The target was an HTH arsR-type domain-containing protein from the Patescibacteria group: MLMLKRCGVKIVDFMMTMGKFDRKDVESILDVSPATAKRLIQSLIKTRLIKQERMGSKDIFYMLNI

The starting design was an 80-residue minibinder: GSPSPKMKVLLALRTSKRFVDKVESLMTPEGKKADERAYEIAKRKVAKIRAKAKTPPSPVEEEEMIDRIFQEELAAAAAA

This is the structural model for those sequences.
Amino acid sequence: MLMLKRCGVKIVDFMMTMGKFDRKDVESILDVSPATAKRLIQSLIKTRLIKQERMGSKDIFYMLNI
Amino acid sequence: GSPSPKMKVLLALRTSKRFVDKVESLMTPEGKKADERAYEIAKRKVAKIRAKAKTPPSPVEEEEMIDRIFQEELAAAAAA
């Protein structure tokens, strides 16, 4: 029997391995458009479920807000 | 003081559950369609700005313009 993962579980699995994710990770992991990825990230920031961090001058990434 | 190691794991699992539930709620077909429309509108508006500009925006500046207008379009659609 195939096991179906919920959309967000795929991102949590990625974060447990990598510690962070960016917008392109959301696009590829969830198979969504750039538009949807941007809305998801902004909504998750607004609800304080994730936080934005910078690494260097142009690297933006996100992580769970624990 | 600070949470025990077991409590830290429980808090991480609780936050992960809230995250997963929120992502699922945001990924409705209606939301995805609205995302696409708002993004296309934003791209068209920025293309008009770029076409009129004497100096074209850099790729970074153009992406920032698109993102800002996209969020405005989403907010306008939600208020309607």
């Amino acid at each position: 029997m195939l096991m179906l993962k919920r959309c967000g579980v795929k991102i949590v699995d990625f974060m447990m391995t990598m510690g962070k994710f960016d917008r392109k990770d959301v696009e590829s992991i969830l198979d969504v458009s750039p538009a949807t990825a941007k809305r998801l990230i902004q909504s998750l920031i607004k609800t304080r479920l994730i936080k934005q961090e910078r690494m260097g001058s142009k690297d933006i990434f996100y992580m769970l807000n624990i | 003081g600070s949470p025990s190691p077991k409590m830290k794991v429980l808090l991480a699992l609780r936050t992960s559950k809230r995250f997963v539930d929120k992502v699922e709620s945001l990924m409705t077909p209606e939301g995805k369609k609205a995302d696409e429309r708002a993004y296309e509108i934003a791209k068209r508006k920025v293309a008009k700005i770029r076409a009129k500009a004497k100096t074209p925006p850099s790729p970074v500046e153009e992406e920032e313009m698109i993102d800002r207008i996209f969020q405005e379009e989403l907010a306008a659609a939600a208020a309607a």

Binder helix 2 lay across a largely nonpolar patch around target G8, V12, L40 and L44, while helices 3 and 4 met a basic stretch around target K38 and R39. All structures and binding outcomes here were computed, not measured.

## Mutant 1

Judged against the starting design, S16→L, V23→L, L26→Y and Y39→F conferred greatly diminished predicted binding. No reliable complex emerged. Binder V23 had rested against target G8 and L44, and binder L26 against target L40 and S43, where larger side chains may not have fitted.

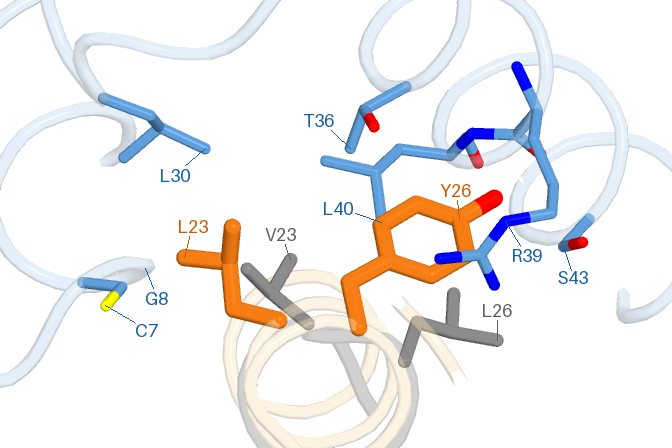
L26→Y and V23→L, overlaid on the earlier pose near target G8, L40 and S43, with old side chains gray, new ones orange and target residues blue. In every panel, a dashed line is a polar contact in that particular model; the description keeps to bonds found in a majority of the models.

## Mutant 2

The S16→Y, F19→W variant was predicted to be a far worse binder than the current lead, still the starting design. Binder F19 had nestled among target G8, I11, V12, L44, I50 and L64. Tryptophan reached only target L49, suggesting it was too bulky for that hollow.

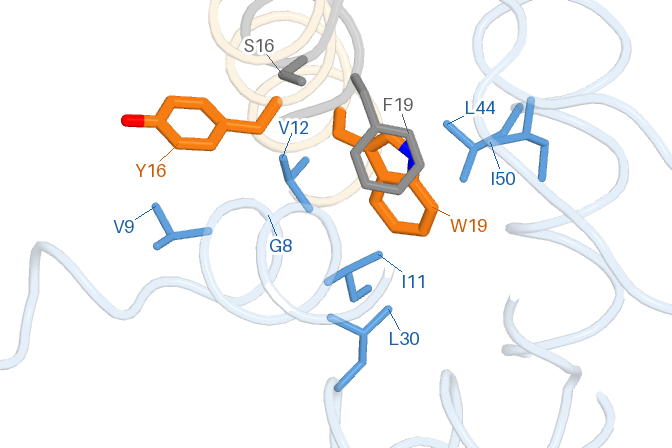
F19→W and S16→Y near target G8, V12 and L44.

## Mutant 3

With T15→G, L26→F, D35→E and D67→Y, predicted affinity was lowered. Glycine gave up packing against target L64 and I66, and tyrosine traded a salt bridge to target K38 for a hydrogen bond to target Q42. The binder also shifted, obscuring individual effects.

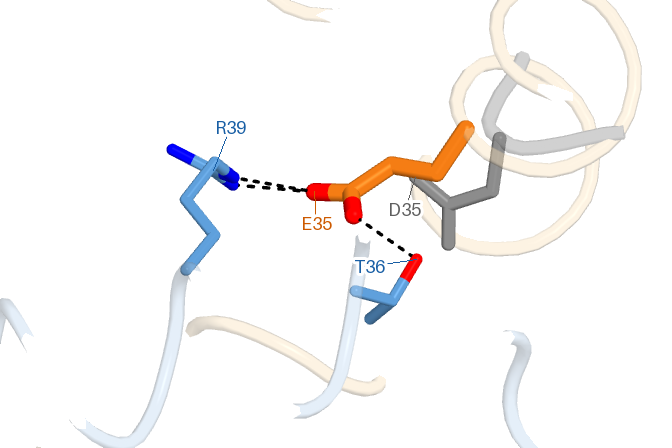
D35→E near target T36 and R39, with the old binder overlaid on the new pose.

## Mutant 4

S16→I, E24→W, D67→E and F70→W were predicted to reduce binding sharply. The binder could not be placed with confidence. Removing the acid that paired with target R6, or crowding the ring's site beside target A35, K38 and R39, may have contributed.

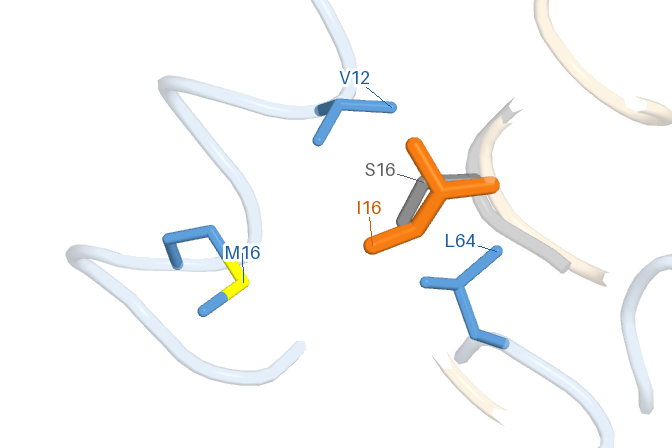
S16→I near target V12, M16 and L64.

## Mutant 5

Predicted affinity for the K32→Q, F70→M variant went up, and it became the current lead. Glutamine settled against target T36, which lysine had only grazed, and removing a positive charge near target R39 plausibly eased repulsion. Methionine kept the ring's contacts with target A35 and K38, though not R39.

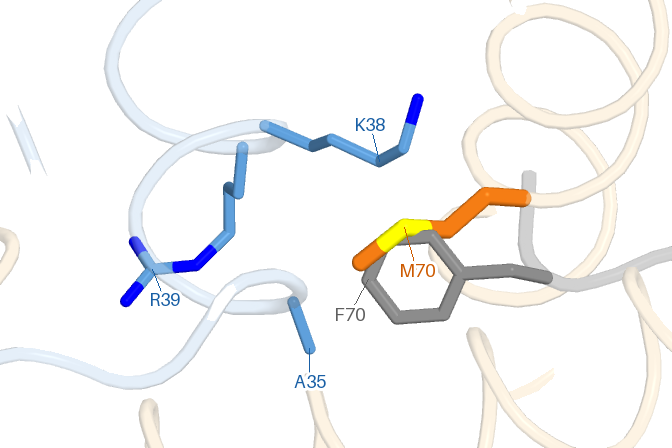
F70→M near target A35, K38 and R39.

## Mutant 6

Judged against the current lead, V20→N, K22→L, V60→A and Q71→E conferred improved predicted binding, and all were carried forward. Asparagine added hydrogen bonds to the backbone of target G8 and V9, which a valine side chain cannot make. Glutamate turned a hydrogen bond with target K46 into a salt bridge, while alanine preserved the backbone pairing with target S57.

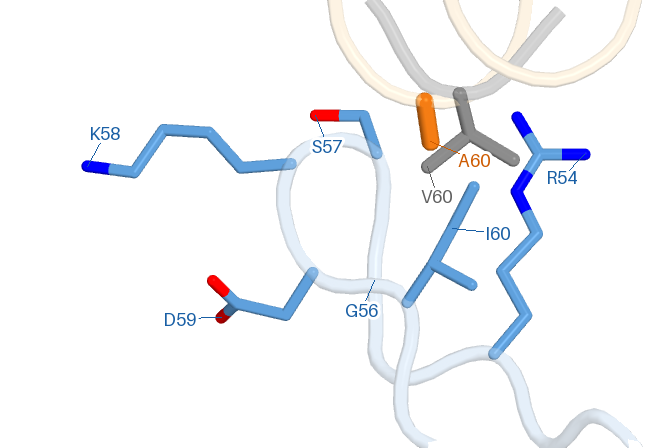
V60→A near target R54, S57, K58 and I60.

## Mutant 7

The D21→L, E24→I, E71→L, L74→F variant was modelled as a far worse binder than the new lead. It yielded no dependable pose. The replaced acids had paired with target R6 and K46, charges that hydrocarbon side chains cannot balance.

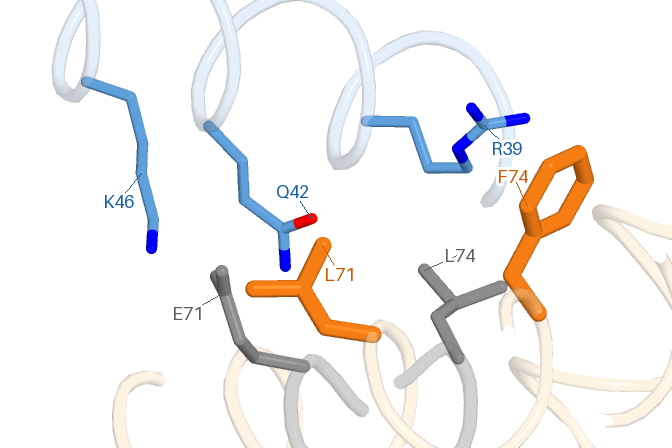
E71→L and L74→F near target R39, Q42 and K46.

## Mutant 8

With F19→H and E63→D, expected affinity was greatly lowered. Histidine hydrogen-bonded to the backbone of target G8 but left target V12 and L49, perhaps being too polar for them. The shorter aspartate retained salt bridges to target R23 and K38 but no longer reached target I60.

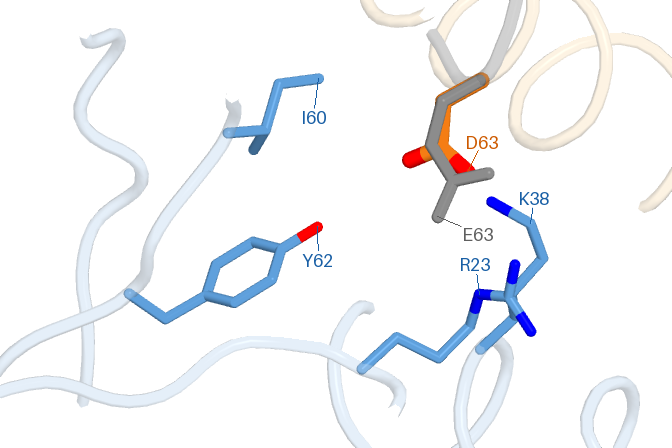
E63→D near target R23, K38 and I60.

## Mutant 9

N20→R and E63→A were predicted to weaken binding severely. Arginine lost the hydrogen bonds to target G8 and V9 and brought positive charge toward target K5 and R6. Alanine abandoned target R23 and K38, and the binder's salt bridges to target R6 also disappeared.

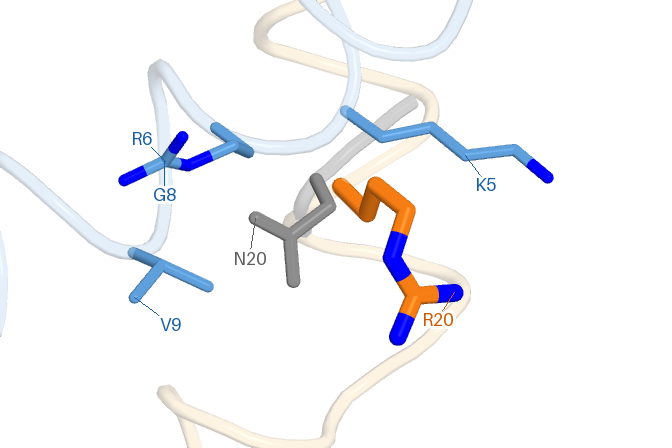
N20→R near target K5, R6, G8 and V9.

## Mutant 10

Predicted affinity for the E24→D, Y39→L, P59→D, E64→Q variant went down. Binder D24 still paired with target R6, but leucine lost target P34 and binder D59 lost target K58. Neutral glutamine gave up the salt bridge to target R54 and the hydrogen bond to target Q52.

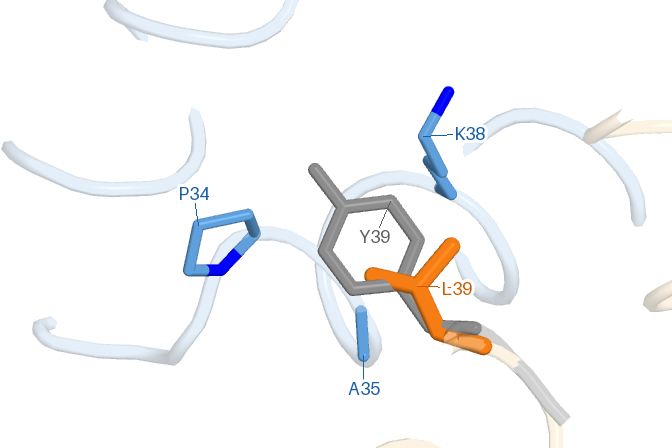
Y39→L near target P34, A35 and K38.

## Mutant 11

Against the current lead, L13→F, F19→M, L26→R and E71→Q conferred much diminished predicted binding. Arginine replaced packing against target L40 with a probably repulsive approach to target R39. Glutamine forfeited the salt bridge to target K46.

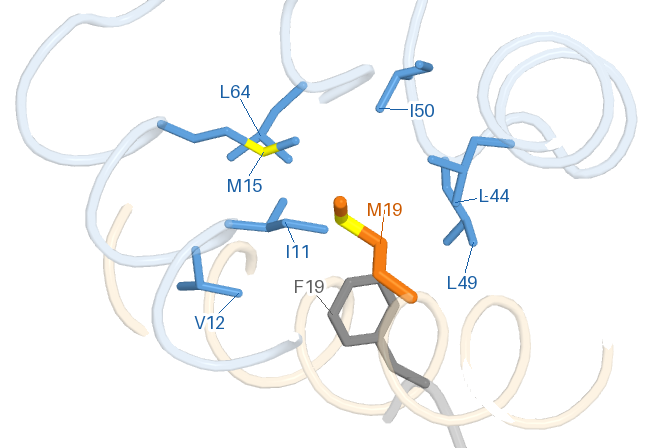
F19→M near target I11, M15, L44 and L49.

## Mutant 12

The D35→T, E36→D, A60→D, E71→D variant was computed to be a far worse binder than the current lead. Threonine lost the hydrogen bond to target T36 and the salt bridge to target R39. Binder D60 paired with target R54 but surrendered the backbone bond to target S57. New charge pairs apparently could not offset the losses.

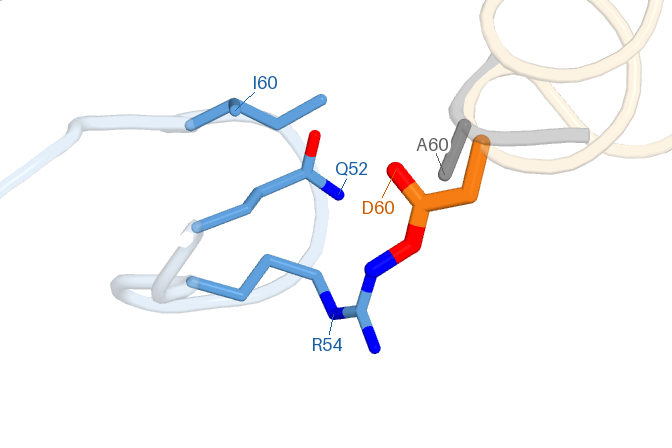
A60→D near target Q52, R54 and I60, with the old binder overlaid on the new pose.

## Mutant 13

With Q32→R, Y39→W, M70→L and E71→F, modelled affinity was sharply lowered. Arginine moved from target T36 to the backbone of target D31, and tryptophan lost target P34. Phenylalanine lay against target K38, R39 and Q42, but the salt bridge to target K46 was gone.

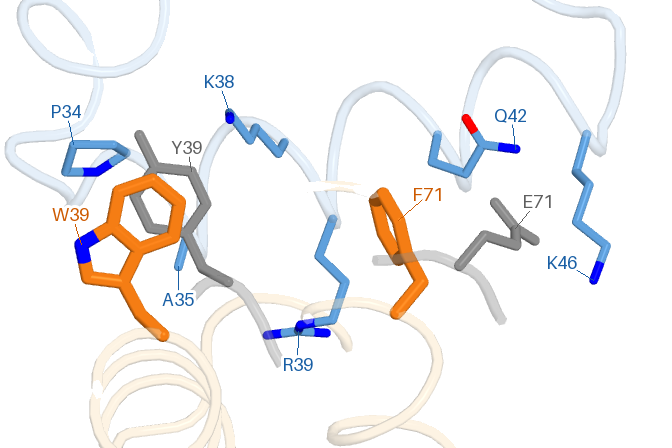
Y39→W and E71→F near target P34, K38, Q42 and K46.

## Mutant 14

N20→Y, D21→Y, Y39→F and I66→A were predicted to reduce binding greatly. The tyrosines sacrificed the hydrogen bonds to target G8 and V9 and a salt bridge to target R6, while alanine scarcely reached target K38. Phenylalanine kept the contacts of binder Y39, making it a less likely cause.

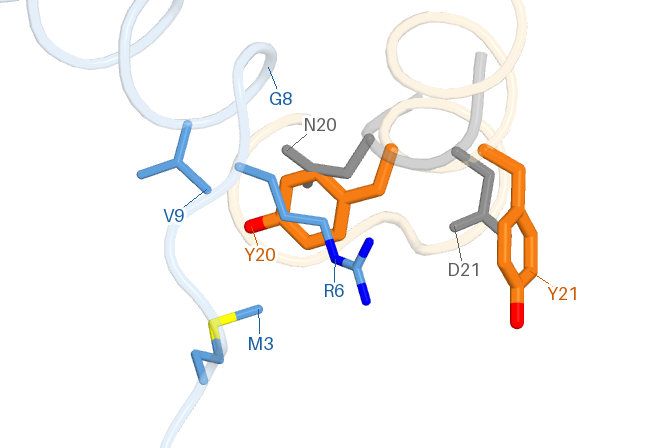
N20→Y and D21→Y near target R6, G8 and V9.

## Mutant 15

Predicted affinity for the L11→R, L26→V variant fell. Arginine gained contact with target M16, and valine exchanged target S43 for T36. These contacts do not clearly explain the decline, although valine generally suits helices less well than leucine.

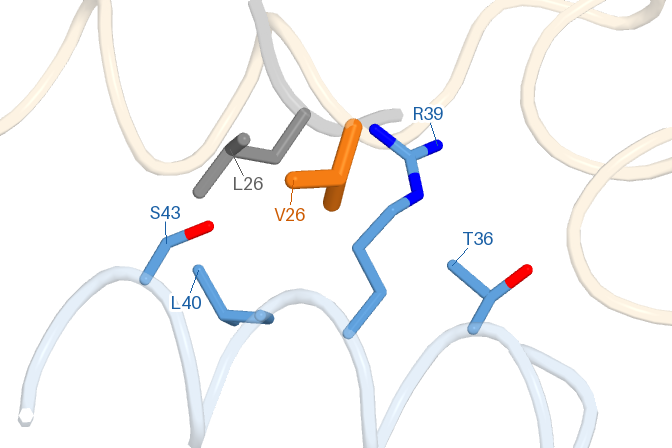
L26→V near target T36, R39, L40 and S43.

## Mutant 16

Relative to the current lead, F19→L, L26→R, Y39→K and A60→Y conferred far weaker predicted binding. No trustworthy arrangement was found. The new positive charges may have been repelled by target K38 and R39, and tyrosine may have crowded the target loop at S57.

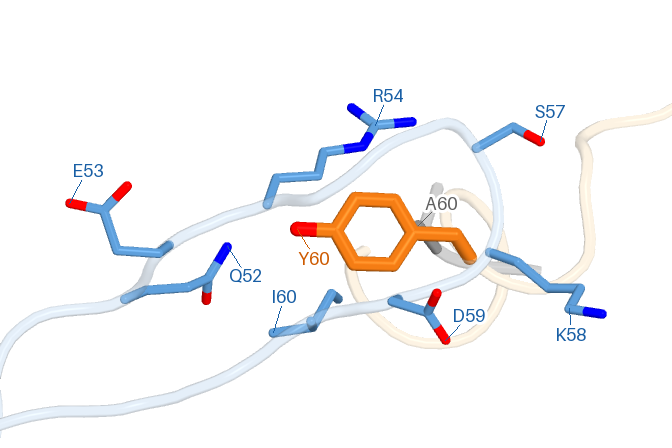
A60→Y, overlaid on the earlier pose near target R54, S57 and I60.

## Mutant 17

The V9→A, K17→Q, G31→W, M70→Y variant was predicted to be a much worse binder than the current lead. Tryptophan gained contact with target R39, but tyrosine lost methionine's packing against target A35 and K38. The smaller alanine only brushed target L64.

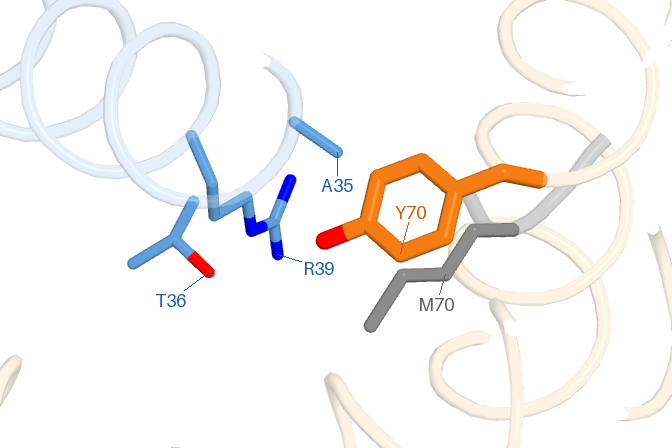
M70→Y near target A35, T36 and R39, with the old binder overlaid on the new pose.

## Mutant 18

With L13→V, F19→M, A60→N and E71→A, computed affinity was greatly lowered. Alanine could not pair with target K46. Methionine stayed in the nonpolar patch, but binder helix 1 lost contacts with target M16, L64 and I66, as it had in mutant 11, which also altered binder positions 13 and 19.

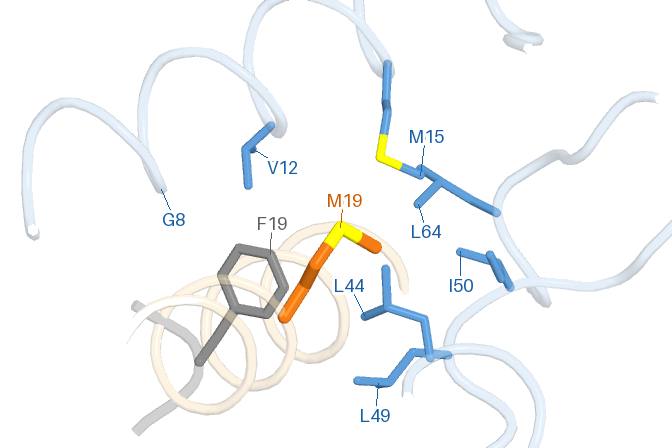
F19→M near target V12, M15, L44 and L49.

## The resulting design

Mutant 6 was the best design overall: GSPSPKMKVLLALRTSKRFNDLVESLMTPEGQKADERAYEIAKRKVAKIRAKAKTPPSPAEEEEMIDRIMEEELAAAAAA

It carried V20→N, K22→L, K32→Q, V60→A, F70→M and Q71→E, and was predicted to bind far better than the start, through a confidently modelled interface. Because the mutations arrived in groups, none can be credited alone.

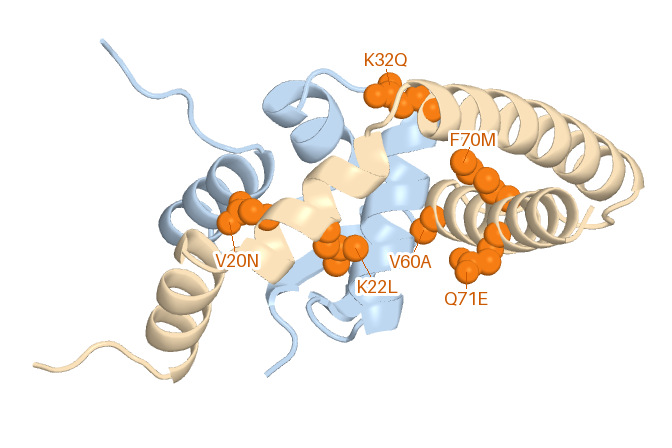
The final complex, with the target pale blue, the binder pale orange and side chains that differ from the start as orange spheres.

The predictions favored nonpolar packing bordered by acids. Binder F19, V23, L26 and M27 covered the patch around target C7, G8, V12 and L40, with binder L10 alongside at target M15 and M16. Binder Y39 and M70 lay against target A35 and K38. Among the binder's acids, D21 and E24 paired with target R6, D35 with target R39, E63 with target R23 and K38, D67 with target K38, E64 with target R54, and E71 with target K46.

They also favored hydrogen bonds to the target's backbone, from an asparagine side chain at binder position 20 and the main chain of a small residue at 60, along with a neutral amide at 32. The changes to avoid, as far as grouped mutations can show, were removing the paired acids, placing positive charge near the target's lysines and arginines, replacing binder F19, and introducing bulky aromatics where smaller side chains already fitted.